# Fitting a nanobody to an AlpA family regulator

The target, an AlpA family transcriptional regulator from Enterobacterales, presents a chemically mixed site. Aromatic and aliphatic side chains project from its helices among charged groups and exposed stretches of backbone. A binder has to cover the nonpolar surface while leaving each polar group either a partner or access to water.

The target sequence is: MKNECDTKYTVTSADSQSVLNFYGFKVDRLVNEHERKEITGIARSTAFKLEKIGKFPARRKPGLGEKKCAWLLSELLFWVRNQPYAKED

The starting nanobody sequence is: EVQLVESGGGVVQPGGSLRLSCAASGFTISTHFLYWYRQAAGIERELIASILRLGLKGYVDSVKGRFTISRDNSENTMYLQMNSLRAEDTGLYYCTAFDVDALGSGSPERFIYWGQGTLVTVSS

All structures and binding effects here are model predictions, and experiments might show something different. Residues are numbered sequentially along each chain, without an antibody numbering scheme. Each round alters the baseline, meaning the best design so far, and is compared with it.

## CDR2 and the neighboring CDR1

Round 1 makes the change G58W in CDR2, where the binder's Gly58 only grazes the target's Phe22 and Tyr23. Computed binding goes down sharply, and the variant has no reliable placement on the target. Glycine probably allows a close approach to these rings that leaves no room for an indole.

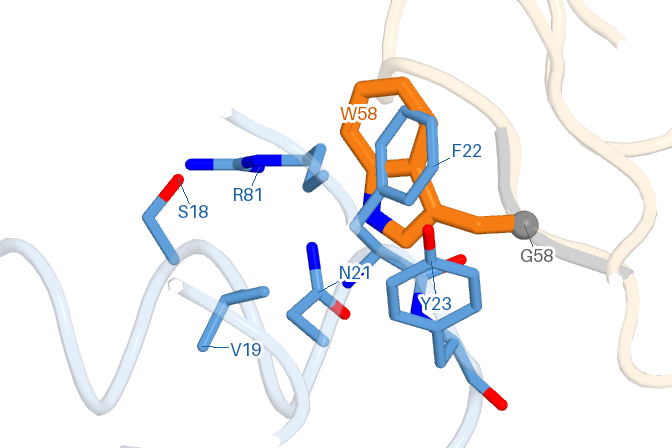
G58W, laid onto the baseline pose near target Phe22 and Tyr23, with the old side chain gray, the new one orange and target residues blue. Here and below, any dashes link polar atoms that lie close in one sampled model; the discussion ignores those that don't recur across predictions.

Round 2 combines Y35R and L56M. In CDR1, Tyr35 hydrogen-bonds to the backbone of target Val80 and rests against Pro84, while in CDR2, Leu56 contacts target Tyr23 and Phe25. The pair is expected to reduce affinity. Arg35 bonds to the target backbone at Val80, Arg81 and Gln83 but gives up Pro84. Met56 keeps only Phe25, and the binder's Ser50 loses its hydrogen bond to Tyr23. The added polar bonds apparently do not repay these losses.

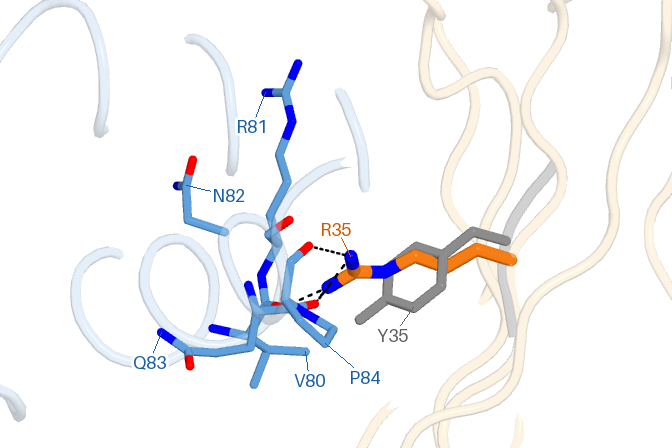
Y35R beside the target segment from Val80 to Pro84.

Round 3 introduces L52S and L54G. The binder's Leu52 lies against target Tyr23 and Val80, and its Leu54 against target Glu38 and Ile39. A large drop in computed binding follows, with no dependable bound structure. Removing both leucines probably strips away too much nonpolar surface, though their shares cannot be separated.

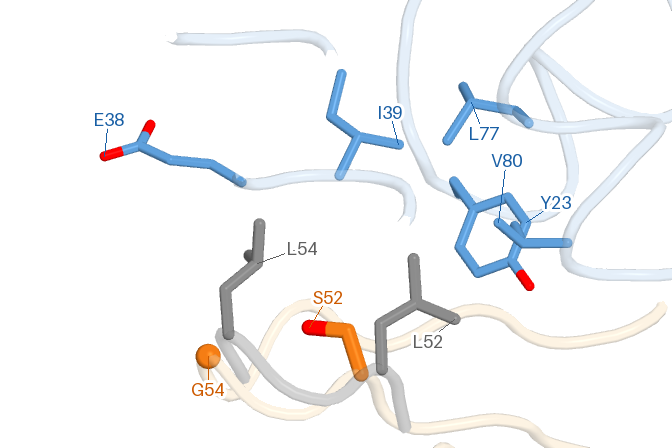
L52S and L54G, laid onto the baseline pose near target Tyr23, Glu38, Ile39 and Val80.

Round 4 pairs G58L, at the glycine bordering target Phe22 and Tyr23, with I112L, at a CDR3 isoleucine that touches target Pro84. Affinity is expected to fall steeply, and the binding geometry is left uncertain. Crowding at position 58 is the likelier cause, given the similar result with tryptophan.

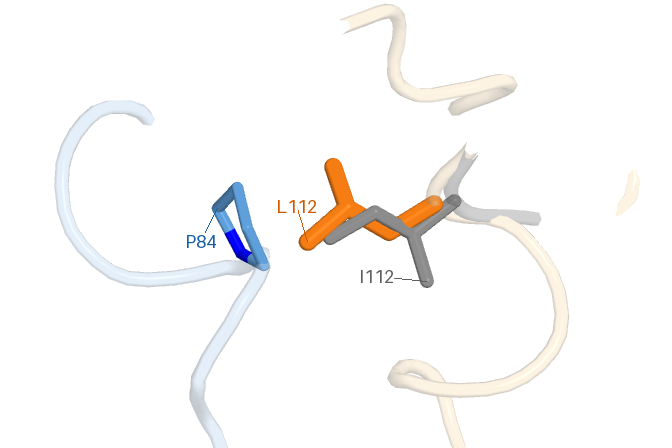
I112L, laid onto the baseline pose beside target Pro84.

Round 5 tests R53N, replacing a CDR2 arginine that brushes target Gly41. Computed binding is essentially unchanged, so the starting design remains the baseline. Asn53 lightly touches target Thr40 and Gly41, and the binder's Phe33 gains contact with target Trp79. The arginine's length and charge seem to contribute little here.

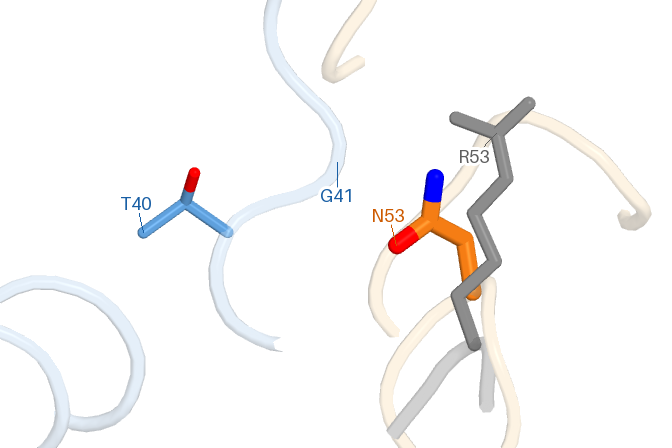
R53N next to target Thr40 and Gly41.

Round 6 makes L54N and L56R, at the leucines covering target Glu38 and Ile39, and Tyr23 and Phe25, respectively. Together they are expected to reduce affinity greatly. No convincing complex emerges. One plausible reason is that an amide and a charged group are costly to remove from water when the surface they meet is largely nonpolar.

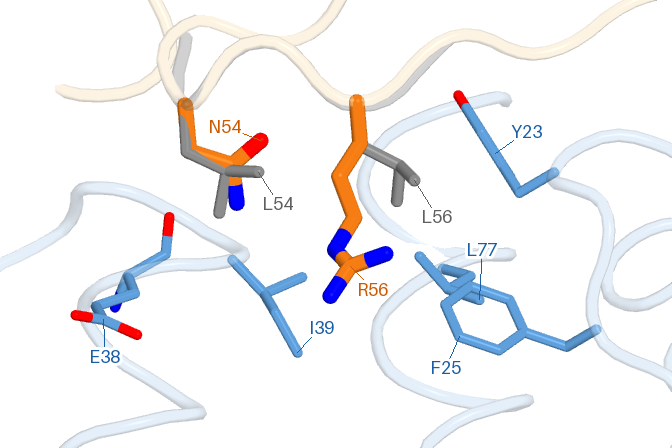
L54N and L56R, laid onto the baseline pose near target Tyr23, Phe25, Glu38 and Ile39.

## CDR3 and the edge of CDR2

Round 7 takes I112L alone, rearranging the side chain that meets target Pro84. Computed binding holds about level, and the change is not kept. Leu112 preserves the proline contact, while the binder's Phe33 picks up target Trp79. This tolerance points to G58L as the source of the loss in round 4.

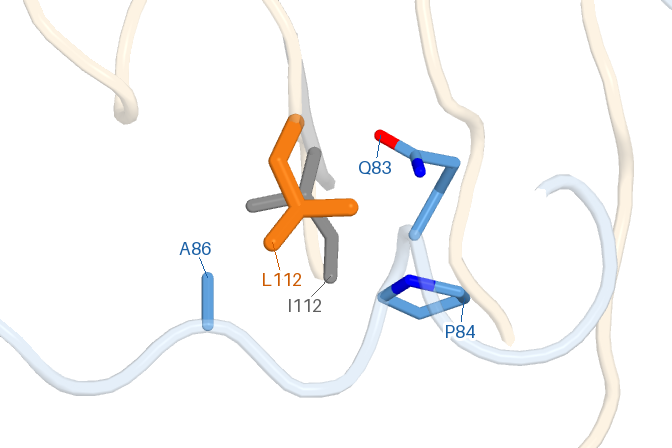
I112L with target Gln83, Pro84 and Ala86.

Round 8 joins Y59W to L103R. The backbone of binder Tyr59 hydrogen-bonds to that of target Phe22, and Leu103 in CDR3 leans on target Trp79. Computed binding goes far down, and the nanobody cannot be placed with confidence. Arginine may be a poor substitute for leucine against the indole, but this round alone cannot assign the loss.

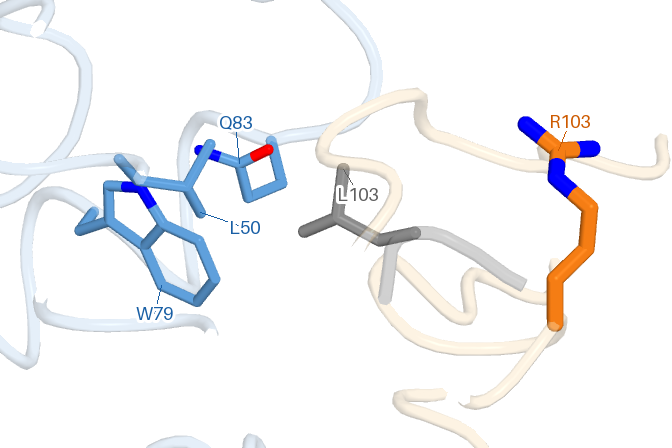
L103R, laid onto the baseline pose near target Leu50, Trp79 and Gln83.

Round 9 applies F98T and I112G to CDR3, where Phe98 contacts target Gln83 and Ile112 contacts target Pro84. Little effect on affinity is expected, and the baseline stands. Thr98 still reaches Gln83, Gly112 makes no lasting contact, and the binder's Trp114 now meets target Ala86. Either the original side chains add little or the new contact compensates.

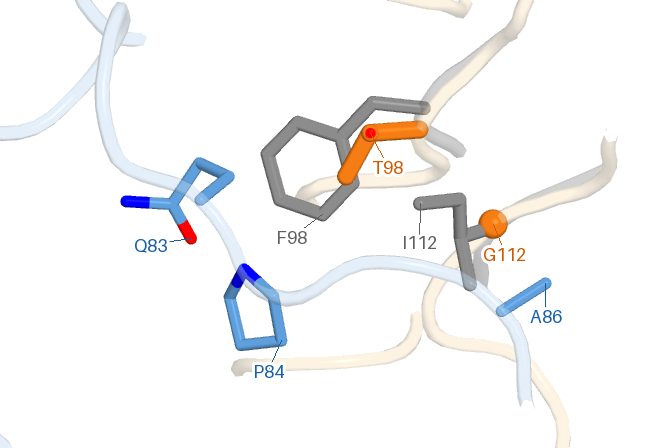
F98T and I112G with target Gln83, Pro84 and Ala86.

Round 10 isolates Y59W, at the residue whose backbone pairs with target Phe22. Computed binding goes down. The backbone bond survives, but the binder's Lys64 loses a hydrogen bond to target Asn21, perhaps because the larger ring disturbs its surroundings. The drop is smaller than in round 8, suggesting that L103R added a penalty there.

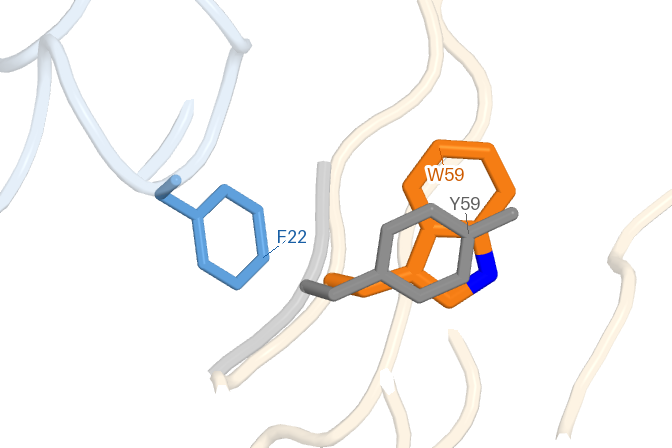
Y59W beside target Phe22.

## Around the target's Val80, Tyr23 and Glu38

Round 11 makes Y35L, replacing the tyrosine that bonds to the backbone of target Val80 and lies against Pro84. This change is expected to reduce affinity. Leu35 has no persistent contact with the target. Leucine is shorter and lacks a hydroxyl, so the position appears to need tyrosine's combination of reach, ring surface and hydrogen bonding.

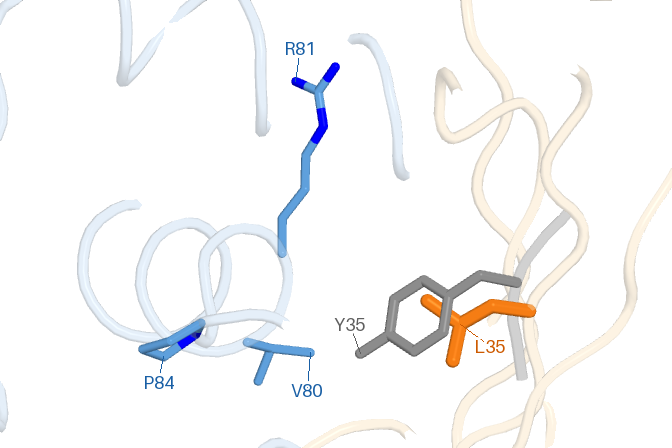
Y35L with target Val80, Arg81 and Pro84.

Round 12 brings together F33N and L56F. Phe33 in CDR1 sits against target Thr40 and Val80, while the binder's Leu56 spans target Tyr23 and Phe25. Computed binding declines. Asn33 bonds to the backbone of target Ile39 in place of the ring's packing, Phe56 touches only Phe25, and the binder's Val100 loses target Ile42. As in round 2, new hydrogen bonding seems not to offset lost packing, although neither change is tested alone.

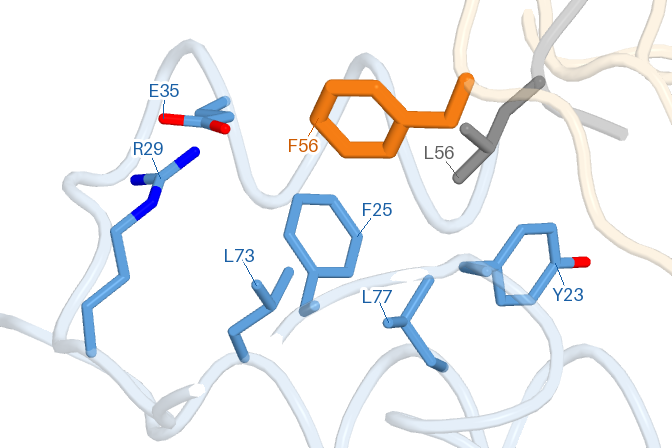
L56F near target Tyr23, Phe25 and Leu77.

Round 13 tries L52W and L56N. Both binder leucines touch target Tyr23, with Leu52 also reaching Val80 and Leu56 reaching Phe25. The expected reduction in affinity is large, and no trustworthy bound arrangement is found. Tryptophan may overfill its space, asparagine may cover the aromatic rings poorly, or both.

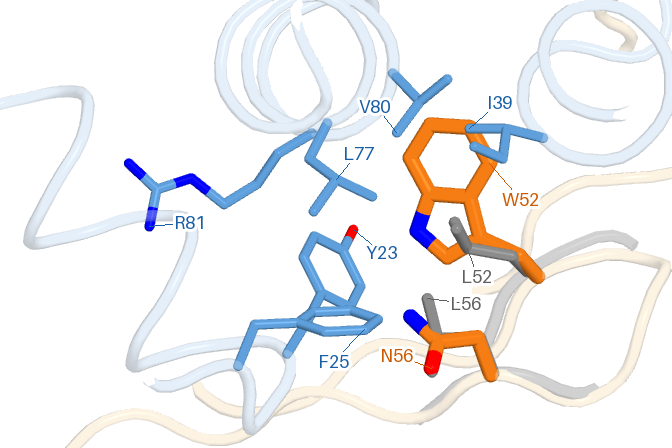
L52W and L56N, laid onto the baseline pose near target Tyr23, Phe25 and Val80.

Round 14 combines L54I and G104T. The binder's Leu54 contacts target Glu38 and Ile39, and Gly104 in CDR3 skims target Thr46. Computed binding goes up, and both changes enter the baseline. Ile54 retains only the Glu38 contact, and Thr104 still only skims Thr46, so the contacts do not explain the gain. Both new residues branch at the beta carbon, which might restrict loop motion.

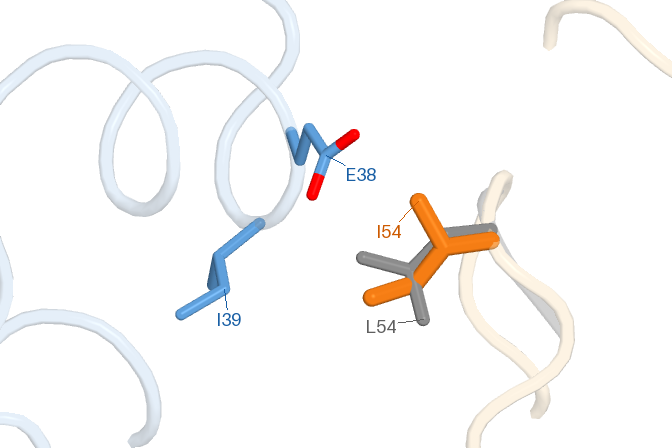
L54I beside target Glu38 and Ile39.

Round 15 adds S50F and R110V to this new baseline. The binder's Ser50 nestles against target Phe22 and Tyr23 and hydrogen-bonds to the latter, while Arg110 in CDR3 has only a glancing contact with target Glu88. The changes are expected to reduce affinity severely, and the variant lacks a well-defined binding mode. A phenyl ring cannot supply serine's hydrogen bond and probably crowds the site, though losing the arginine could also matter.

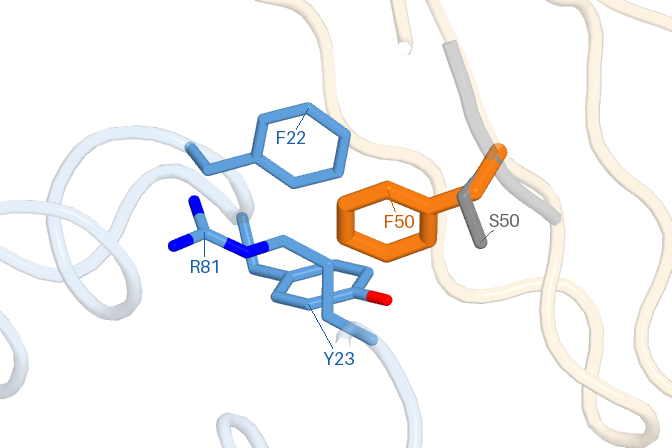
S50F, laid onto the baseline pose near target Phe22, Tyr23 and Arg81.

## CDR3, the target's central region and its tail

Round 16 makes F111R at a CDR3 position that has no stable contact with the target. It is expected to enhance affinity and is carried forward. Arg111 makes no stable contact either, but its neighbor Arg110 gains a hydrogen bond to the backbone of target Ala86 and settles against Glu88. The benefit therefore looks indirect, perhaps arising from a loop shape that presents Arg110 to the target's acidic C-terminal tail.

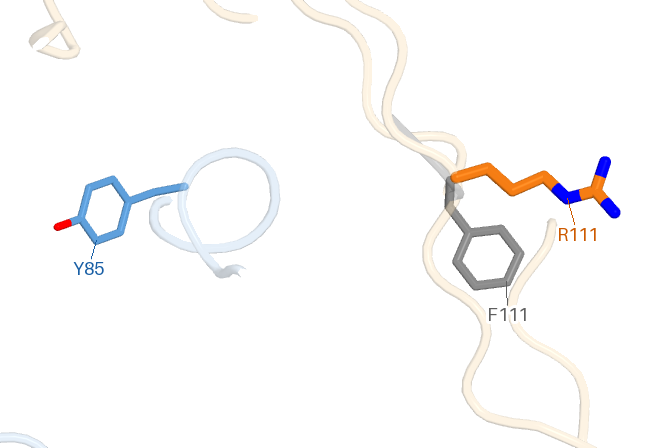
F111R shown with target Tyr85.

Round 17 applies T104G, restoring glycine where the binder's threonine lightly touches target Thr46. Computed binding stays about the same, and the baseline keeps Thr104. Glycine makes the same marginal contact. Since threonine appears dispensable, L54I probably accounts for the gain in round 14.

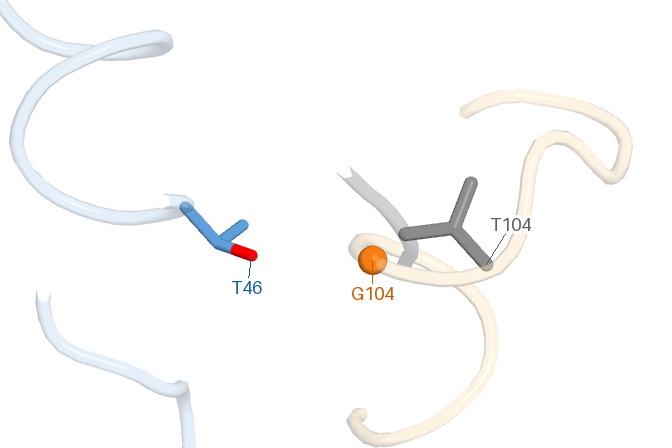
T104G beside target Thr46.

Round 18 pairs Y35N with V100P. In this baseline, binder Tyr35 bonds to the backbone of target Val80 and contacts Arg81 and Pro84, while binder Val100 covers target Gly41 and Ile42. Here computed binding goes down. Asn35 scarcely reaches Pro84, and Pro100 keeps only Gly41. The binder's Arg53 gains a bond to the Gly41 backbone, but its Ser50 loses the bond to target Tyr23, and its Thr96 and Phe98 part from target Pro84 and Trp79, respectively. Shortening residue 35 likely contributes, as in round 11, and proline may also distort CDR3.

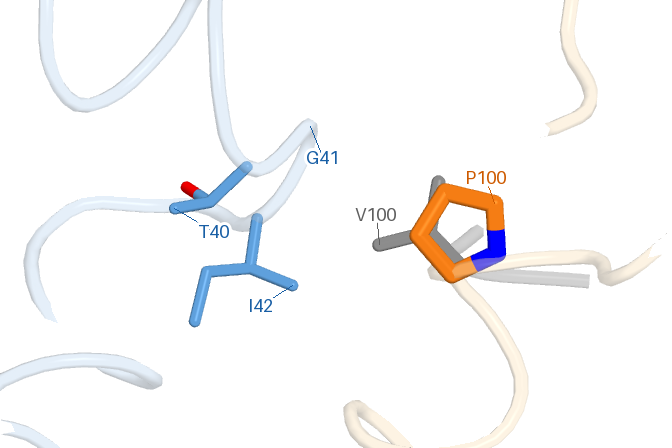
V100P with target Thr40, Gly41 and Ile42.

Round 19 tests R110Y. The binder's Arg110 now hydrogen-bonds to the target backbone at Gln83 and Ala86, lies along Ala86 and Glu88, and forms a salt bridge with Glu88. The change is expected to reduce affinity greatly. Tyr110 merely brushes target Lys87. The binder's Thr96 and Trp114 lose target Pro84 and its Phe98 loses target Trp79, although its Arg53 gains a bond to the backbone of target Gly41. A neutral ring probably cannot replace a guanidinium group that engages both backbone and carboxylate, and neighboring contacts may loosen as a result.

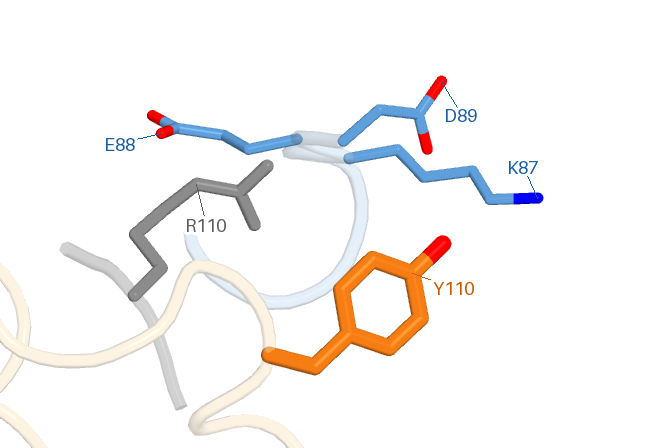
R110Y near target Lys87, Glu88 and Asp89, with the old binder laid onto the new pose.

## The interface as a whole

The best design is the baseline set in round 16, carrying L54I, G104T and F111R. Its computed binding is far stronger than that of the start, and its interface is predicted with confidence.

Its sequence is: EVQLVESGGGVVQPGGSLRLSCAASGFTISTHFLYWYRQAAGIERELIASILRIGLKGYVDSVKGRFTISRDNSENTMYLQMNSLRAEDTGLYYCTAFDVDALTSGSPERRIYWGQGTLVTVSS

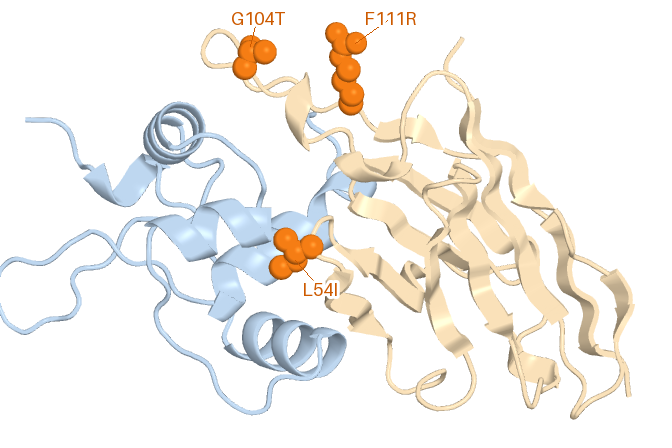
The whole final complex, with the target pale blue, the binder pale orange and the side chains of L54I, G104T and F111R as orange spheres.

The predictions favor a close, largely nonpolar fit around the target's Phe22, Tyr23, Phe25 and Val80. On the binder, this means glycine at 58, a small hydrogen-bonding serine at 50, leucines at 52 and 56, and phenylalanine at 33, although only position 58 among these is tested alone. Binder Tyr35 is preferred for joining ring packing to a backbone hydrogen bond, and tyrosine is preferred to tryptophan at 59. Isoleucine appears to suit binder position 54 beside target Glu38, as leucine does position 103 against target Trp79.

At the target's tail, the predictions favor arginine at binder position 110, supported indirectly by arginine at 111. Binder positions 53, 98, 104 and 112 tolerate the alternatives tried. The changes to avoid are added bulk at 58 and probably at 50 and 52, shorter side chains at 35, polar replacements for the CDR2 leucines, and loss of the arginine that faces target Glu88.